Shaping a minibinder against bacterial arsenate reductase

The starting design is a helical minibinder of 82 residues that rests its third and fifth helices against bacterial arsenate reductase, the enzyme that reduces arsenate to arsenite. All structures and binding outcomes here are computed, not measured.

Target sequence: MYELIADKMTILYGIKNCDSVKKARLWLDNHEVTYQFHDFRVDGLSPEQLADFIDKAGWENLLNKRSTSWRQLDDQQKTNLNVSKATSLMLDNLTLIKRPVLETGEQLFIGFNTEKYQTLL

Starting binder sequence: GYARRLYRLLAKYSRRVAEMVIDAVYDFVKNNDDLDPDKIDNLLDRIEDIIEEYAPEIFENVPIEELWTMIYKAIKEAFANK

Folding the sequences together gives this model.
Amino acid sequence: MYELIADKMTILYGIKNCDSVKKARLWLDNHEVTYQFHDFRVDGLSPEQLADFIDKAGWENLLNKRSTSWRQLDDQQKTNLNVSKATSLMLDNLTLIKRPVLETGEQLFIGFNTEKYQTLL
Amino acid sequence: GYARRLYRLLAKYSRRVAEMVIDAVYDFVKNNDDLDPDKIDNLLDRIEDIIEEYAPEIFENVPIEELWTMIYKAIKEAFANK
């Protein structure tokens, strides 16, 4: 019973100070959508949680190659990417994951997009 | 410098986007005293949104790593010259 209720819970993942995360939180609040906020820097992210993101969205969609964290990687870390290497990079530094990530039931939305978020209503 | 190079690169596709991106970089430098990674990331996300909205063909015609590297260097250069 609790597992079915939890499957319908909306969780917003991100970094508290990210403008896109703030916009998503404001949108959810204004539309009275109940959600839990999961801060990558406070709550971390388990390998199992990241594997689930990758299963739903693909590592190429999740990896934030424009981030300052990506800029800090050396050339060897950036080449010959595959799921295994991308997973290791994102687990080592969660700011390499695009944000926000919105999880609702079995769906995962990457980035803040009002058209996609409208489907929550 | 990197800001001029960035402008010329973007202006090949859209002068409007080139102006918007350069304005965003300079506004960021004016309004921030340091190179806080989180604030830089907010700027990079905003720049991605500008390009996607007004000239998404830039992403198809410019190697993505070259583009983001040049934007990042333009931000750092603008701070160094502040």

The site is rich in basic side chains, and the binder meets them with acids. On helix 3, Asp41 lies against target Ser67 and Thr68, hydrogen bonds to the threonine's backbone and side chain, and forms a salt bridge with target Arg99. Binder Asp38 pairs with target Arg41, and binder Asp45 with target Arg66. On helix 5, Glu65 engages target Trp70, Arg71 and Lys78, while the binder's Trp68 and Tyr72 lie against target Arg66 and Arg71, respectively. This design is the first reference, meaning the best so far, on which each trial is built and against which it is judged.

The first trial, D41W/D45W/Y72H, gives a variant predicted to associate far less readily than the reference. Bulky indoles replace the acids that paired with target Arg99 and Arg66, and histidine replaces a tyrosine that rested on target Arg71 and hydrogen bonded to Gln72. No reliable pose emerges. Lost charge pairing and crowding are plausible causes, but the replacements cannot be separated.

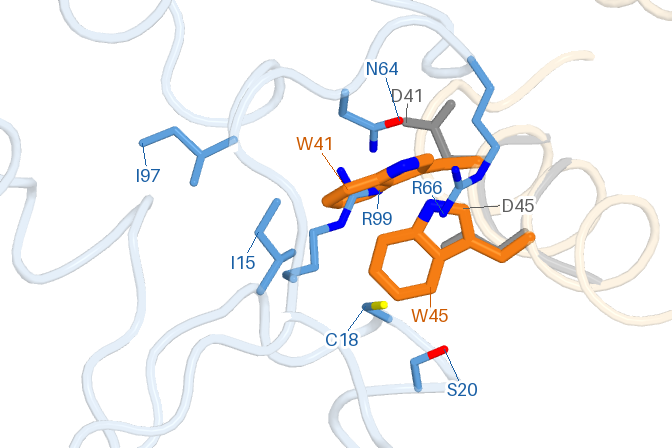
D41W/D45W laid onto the earlier design's pose near target Arg66 and Arg99, with old side chains in gray, new ones in orange and target residues in blue. These views use one predicted model apiece and draw its polar contacts as dashes; some don't hold up in repeat predictions, and the text doesn't count them.

With D38N/D41E/E65F in place, predicted binding falls steeply. Asparagine removes the charge facing target Arg41, glutamate lengthens the acid fitted against target Thr68 and Arg99, and phenylalanine cannot make the polar contacts of binder Glu65. The variant has no dependable placement, so we can say only which old interactions are put at risk.

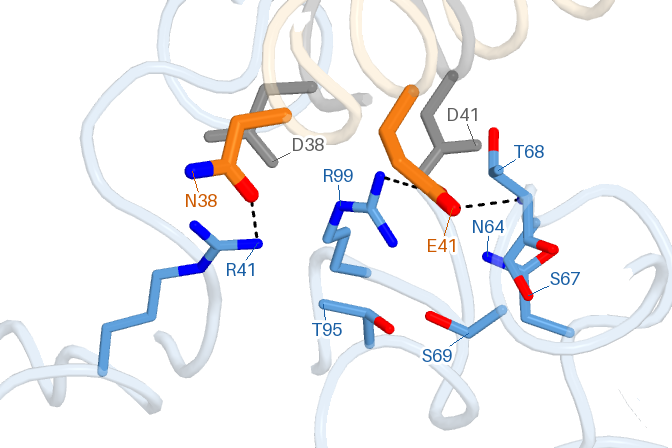
D41E/D38N beside target Arg41, Ser67, Thr68 and Arg99.

Predicted affinity for N42Q/E48D is badly compromised. In the reference, binder Asn42 hydrogen bonds to target Asp19 and to the backbone at Asn17 and Asp19, while binder Glu48 leans on target Arg66. Each replacement keeps its functional group and changes the length by just one methylene, yet the pose becomes uncertain. Reach may matter at one or both positions.

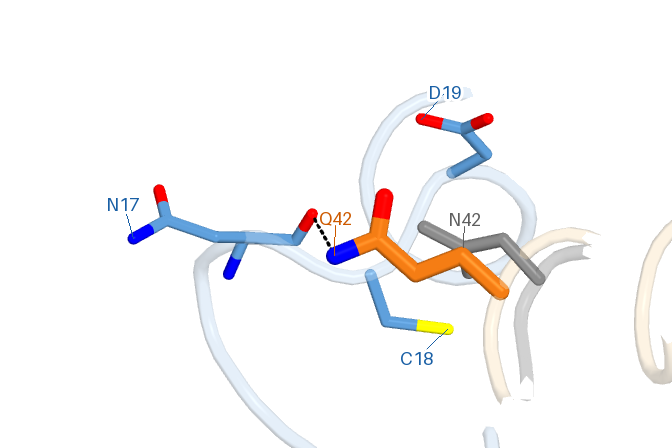
N42Q beside target Asn17, Cys18 and Asp19.

The fourth trial, K39R/I64E, is a predicted improvement. Neither original residue holds a steady contact with the target, and neither does the new Arg39. Binder Glu64 just grazes target Lys65. An acid near that lysine may suit the positive surface, though so light a touch hardly explains the gain. Both replacements are carried into the new reference.

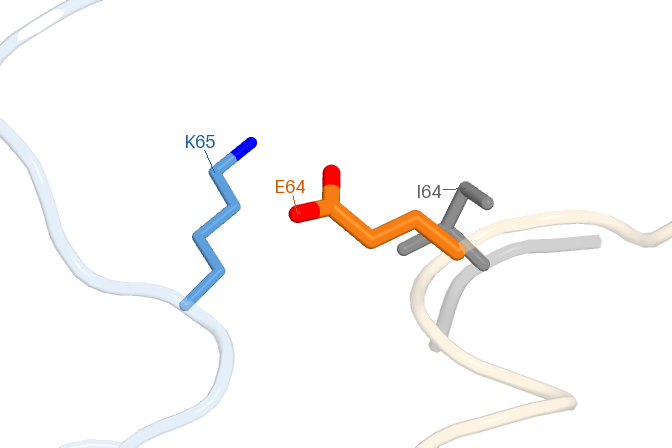
I64E beside target Lys65.

The E65D/W68F variant is expected to associate much less readily than this reference. The shorter Asp65 keeps the hydrogen bond to target Trp70 and the salt bridge to Arg71, but loses Lys78. Binder Phe68 lies on target Arg66, as the tryptophan did. That arginine changes partners, however, giving up binder Leu44 and Asp45 and forming salt bridges with Glu48 and Glu64. The smaller ring may support it less well, although the shortened acid could also contribute.

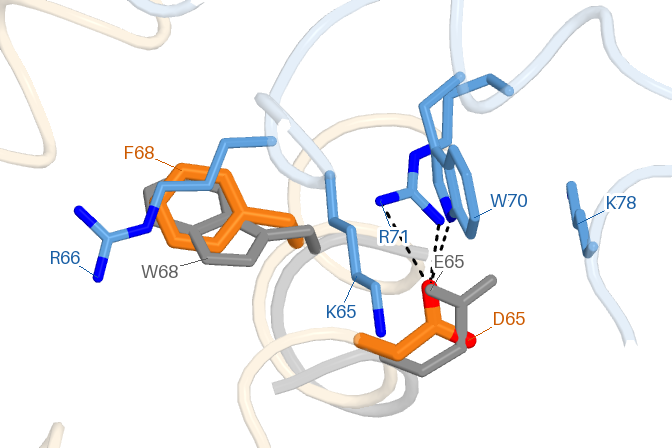
E65D/W68F among target Arg66, Trp70, Arg71 and Lys78.

With I40V/D45F/E64G, modelled binding drops sharply. Valine still touches target Thr68, as isoleucine did. Binder Phe45 trades the salt bridge with target Arg66 for contact with Ser20 and Lys23, and glycine gives up the brush with target Lys65. Binder Glu48 picks up a salt bridge to Arg66, but this apparently does not compensate. Glycine may also weaken helix 5.

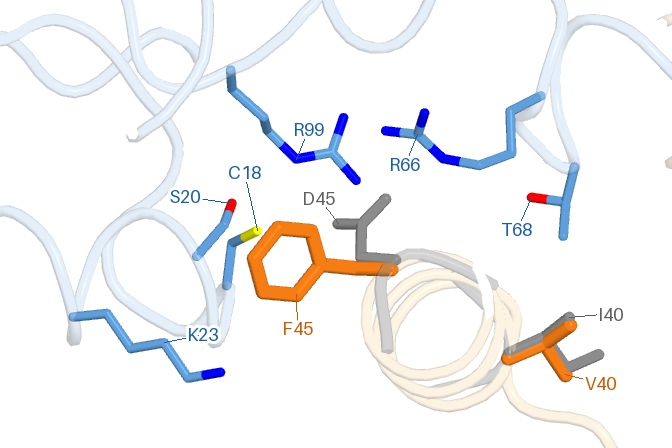
D45F/I40V with target Ser20, Lys23, Arg66 and Thr68.

Computed affinity for D38E/L44Y/E65D is severely reduced. The acid paired with target Arg41 grows, the acid serving target Trp70, Arg71 and Lys78 shrinks, and a phenol replaces the leucine that sits against target Arg66 in this reference. Every charge is preserved, which points toward a problem of fit, but there is no trustworthy pose in which to locate it.

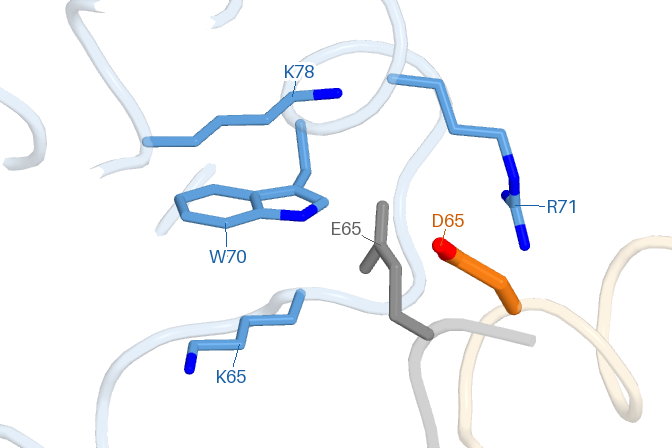
E65D near target Lys65, Trp70, Arg71 and Lys78.

The eighth trial, L44F/T69D, is a step forward in predicted binding. Phe44 keeps the leucine's contact with target Arg66 and offers it a broad, flat face. Binder Asp69 turns the threonine's hydrogen bond with target Arg71 into a salt bridge. Elsewhere, binder Glu48 gains a salt bridge to Arg66, and binder Pro37 settles against target Thr68 as Ile40 and Asp41 loosen their packing there. Both a ring and a carboxylate suit arginine, so either could supply the gain. The pair joins the reference.

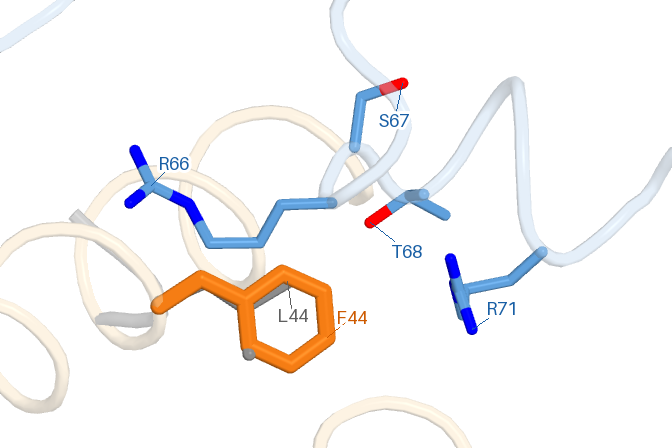
L44F with target Arg66, Ser67, Thr68 and Arg71.

The P37E/N42D variant is predicted to associate less readily than the reference. Glu37 retains the proline's contact with target Thr68 and adds a hydrogen bond to Gln72. Binder Asp42 keeps the bond to the backbone of target Asp19 but loses the one to its side chain, leaving like charges close together. That repulsion may be a cost here, even though binder Arg39 now reaches the backbone of target Asn17, and binder Ile40 and Phe44 gain contact with Thr68.

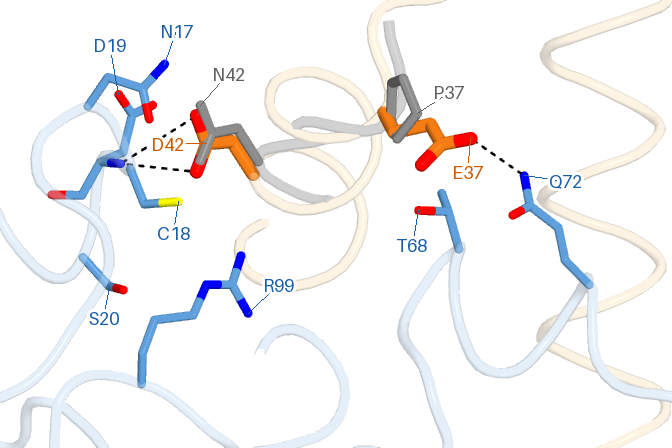
N42D/P37E with target Asn17, Asp19, Thr68 and Gln72.

With R16K/P37E in place, computed binding stays about level, and the reference is retained. Position 16, on binder helix 2, has no steady target contact with either side chain. Glu37 again touches target Thr68 and bonds to Gln72, while packing on Thr68 shifts from binder Tyr72 to Ile40 and Asp41. The added hydrogen bond brings no evident net benefit, and the comparison suggests that N42D was the liability in the previous trial.

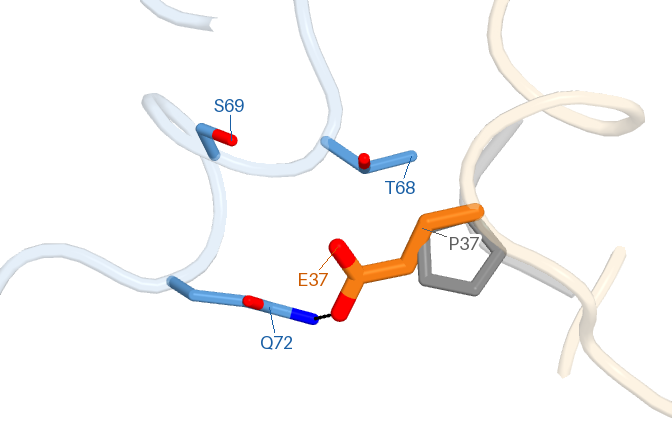
P37E beside target Thr68, Ser69 and Gln72.

Expected affinity for I40V/E65K suffers heavily, and the binder can no longer be placed with confidence. Ile40 only brushes target Thr68 in the reference, so trimming it looks the milder change. Lysine at binder position 65 puts a positive charge where glutamate paired with target Arg71 and Lys78, making repulsion the likelier explanation.

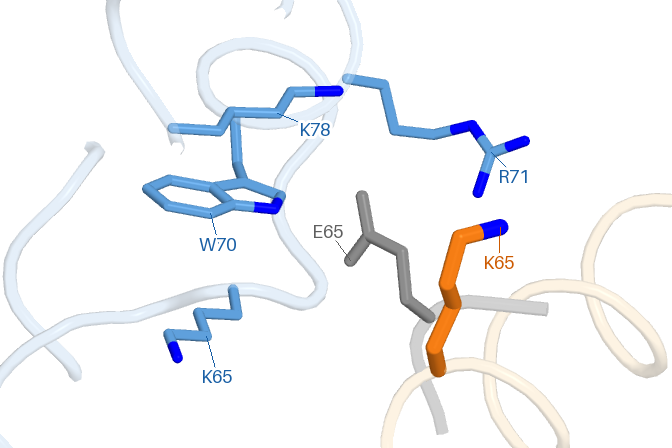
E65K near target Lys65, Trp70, Arg71 and Lys78.

The twelfth trial, M20E/P37E/N42D, is a predicted setback. Position 20 on binder helix 2 makes no lasting target contact before or after. Glu37 once more bonds to target Gln72, and Asp42 lies against target Cys18 and Asp19, close to the latter's negative charge. The outcome resembles that of P37E/N42D alone, with no sign of rescue by Glu20.

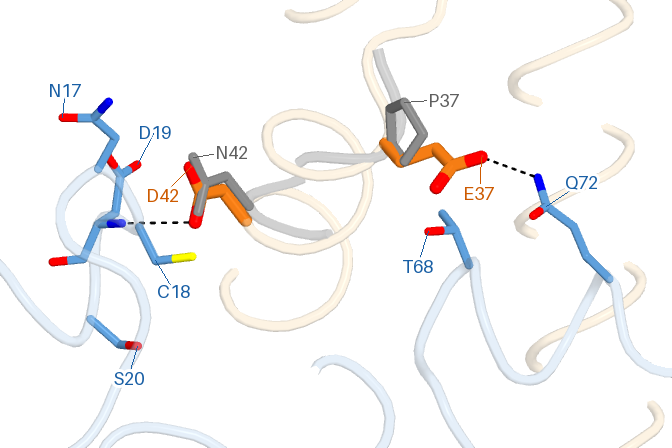
N42D/P37E with target Cys18, Asp19, Thr68 and Gln72.

The D38F/E65S variant is modelled as associating far less readily than the reference. Phe38 finds contact with target Ile15, Arg41 and Thr95, but forfeits the salt bridge to Arg41. Binder Ser65 scarcely reaches target Arg71 and loses the glutamate's hydrogen bond and salt bridges. Binder Glu48 also stops packing against target Arg66. The added nonpolar contact seems a poor exchange for the charge pairing lost on both helices.

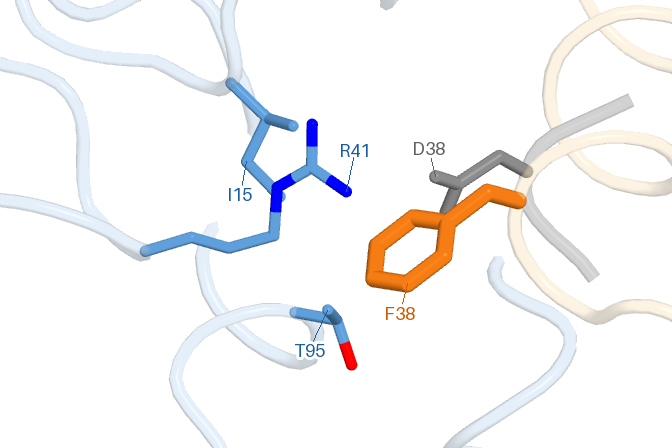
D38F among target Ile15, Arg41 and Thr95.

With E65Q/W68E, predicted binding falls a long way, and no convincing pose remains. Glutamine has the length of glutamate but cannot form its salt bridges to target Arg71 and Lys78. Binder Glu68 could in principle pair with target Arg66, but it removes the indole that lay against that arginine. Net charge is unchanged, which suggests that the placement of acids and rings matters.

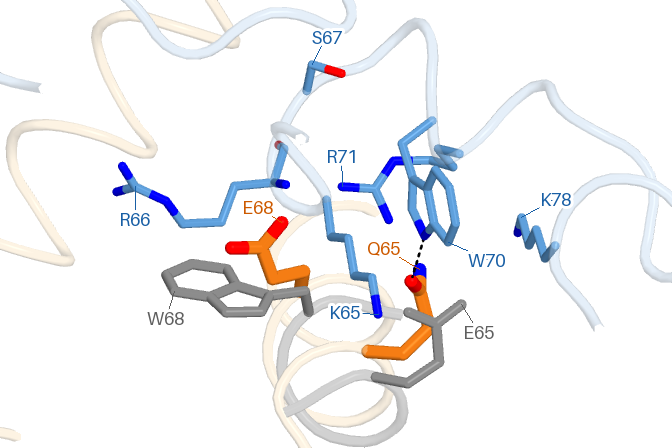
E65Q/W68E near target Arg66, Trp70, Arg71 and Lys78.

Predicted affinity for N42D/F59L/E65D is improved. Asp42 again sits against target Cys18 and Asp19, keeping the backbone hydrogen bond despite the like charge. Leu59, on binder helix 4, has no steady target contact, just as the phenylalanine had none. Binder Asp65 holds target Trp70 and Arg71 but releases Lys78. Meanwhile, binder Arg39 bonds to the backbone of target Asn17, and packing on target Thr68 passes from binder Tyr72 to Ile40 and Asp41.

These contacts do not explain the gain, since much the same changes appear in variants that fared worse. F59L is the new ingredient and might adjust how the binder's helices fit together, but it is never tested alone. Evidently neither aspartate is prohibitive in every setting. All three replacements enter the reference.

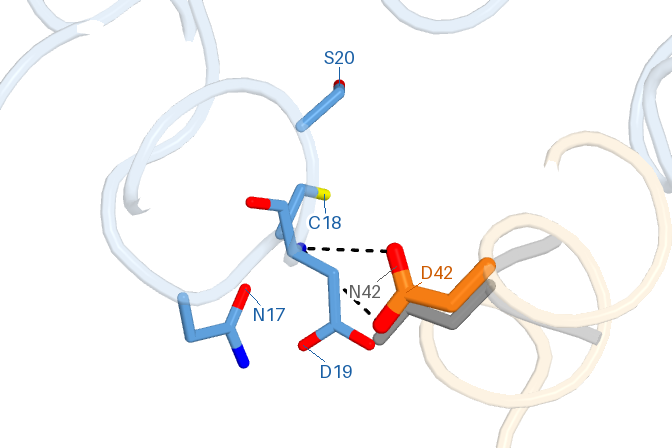
N42D beside target Asn17, Cys18, Asp19 and Ser20.

E48D/D69E/Y72G amounts to a large predicted setback. Asp48 preserves both the packing and the salt bridge with target Arg66. The longer Glu69 loses its hold on target Arg71, and Gly72 removes both the ring against that arginine and the hydrogen bond to target Gln72. Binder Phe44 gains contact with Arg71 but leaves target Ser67, and packing on target Thr68 thins. Stripping Arg71 of these helix 5 partners seems the likeliest cause, perhaps compounded by glycine's flexibility.

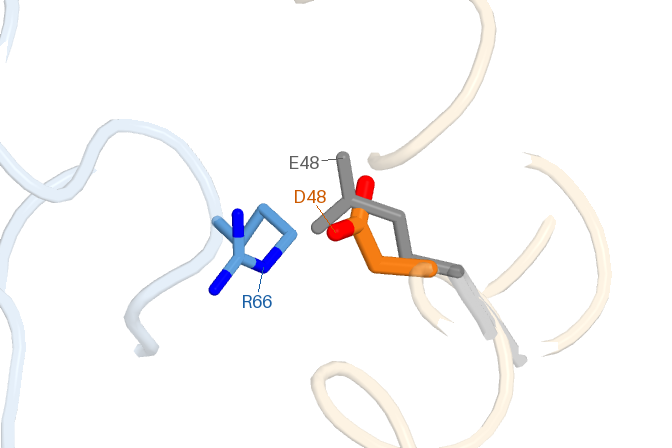
E48D beside target Arg66.

The best design overall comes from the fifteenth trial. It carries K39R/N42D/L44F/F59L/I64E/E65D/T69D, has a confidently modelled interface, and is predicted to bind far better than the starting design.

Final binder sequence: GYARRLYRLLAKYSRRVAEMVIDAVYDFVKNNDDLDPDRIDDLFDRIEDIIEEYAPEILENVPEDELWDMIYKAIKEAFANK

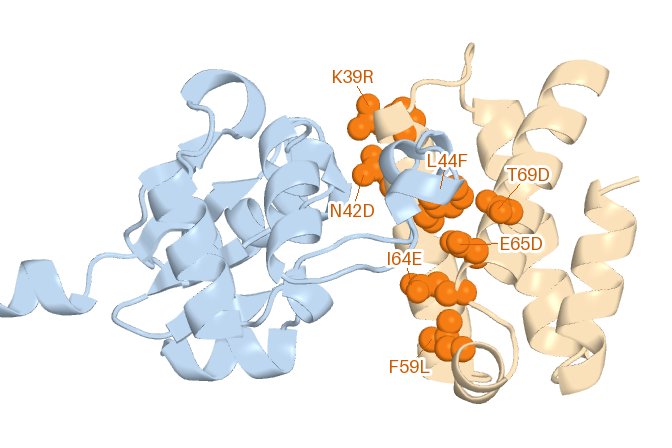
The whole final complex, with the target in pale blue, the binder in pale orange and the side chains that differ from the start as orange spheres.

What the predictions favor is a binder that meets this target's arginines with well-placed acids and aromatic rings, although every preference is inferred from replacements made in combination. On helix 3, that means Asp38 for target Arg41, Asp41 for target Thr68 and Arg99, and Phe44, Asp45 and Glu48 around target Arg66, with Ile40 against Thr68. On helix 5, it means Trp68 against target Arg66, Asp69 and Tyr72 at target Arg71, and an acid at position 65 for target Trp70 and Arg71, either glutamate or, in suitable company, aspartate. Around this core, binder Glu64 rests on target Lys65, while binder Arg39 and a short polar residue at position 42 hydrogen bond to the target backbone at Asn17 and Asp19. Aspartate at 42 appears to depend on its context.

The predictions disfavor combinations that neutralize or reverse the charge at binder position 65, exchange the helix 3 aspartates for bulky rings, or shrink the aromatics at positions 68 and 72. Even changes of one methylene deserve caution, because this site appears to want each polar group at a particular reach.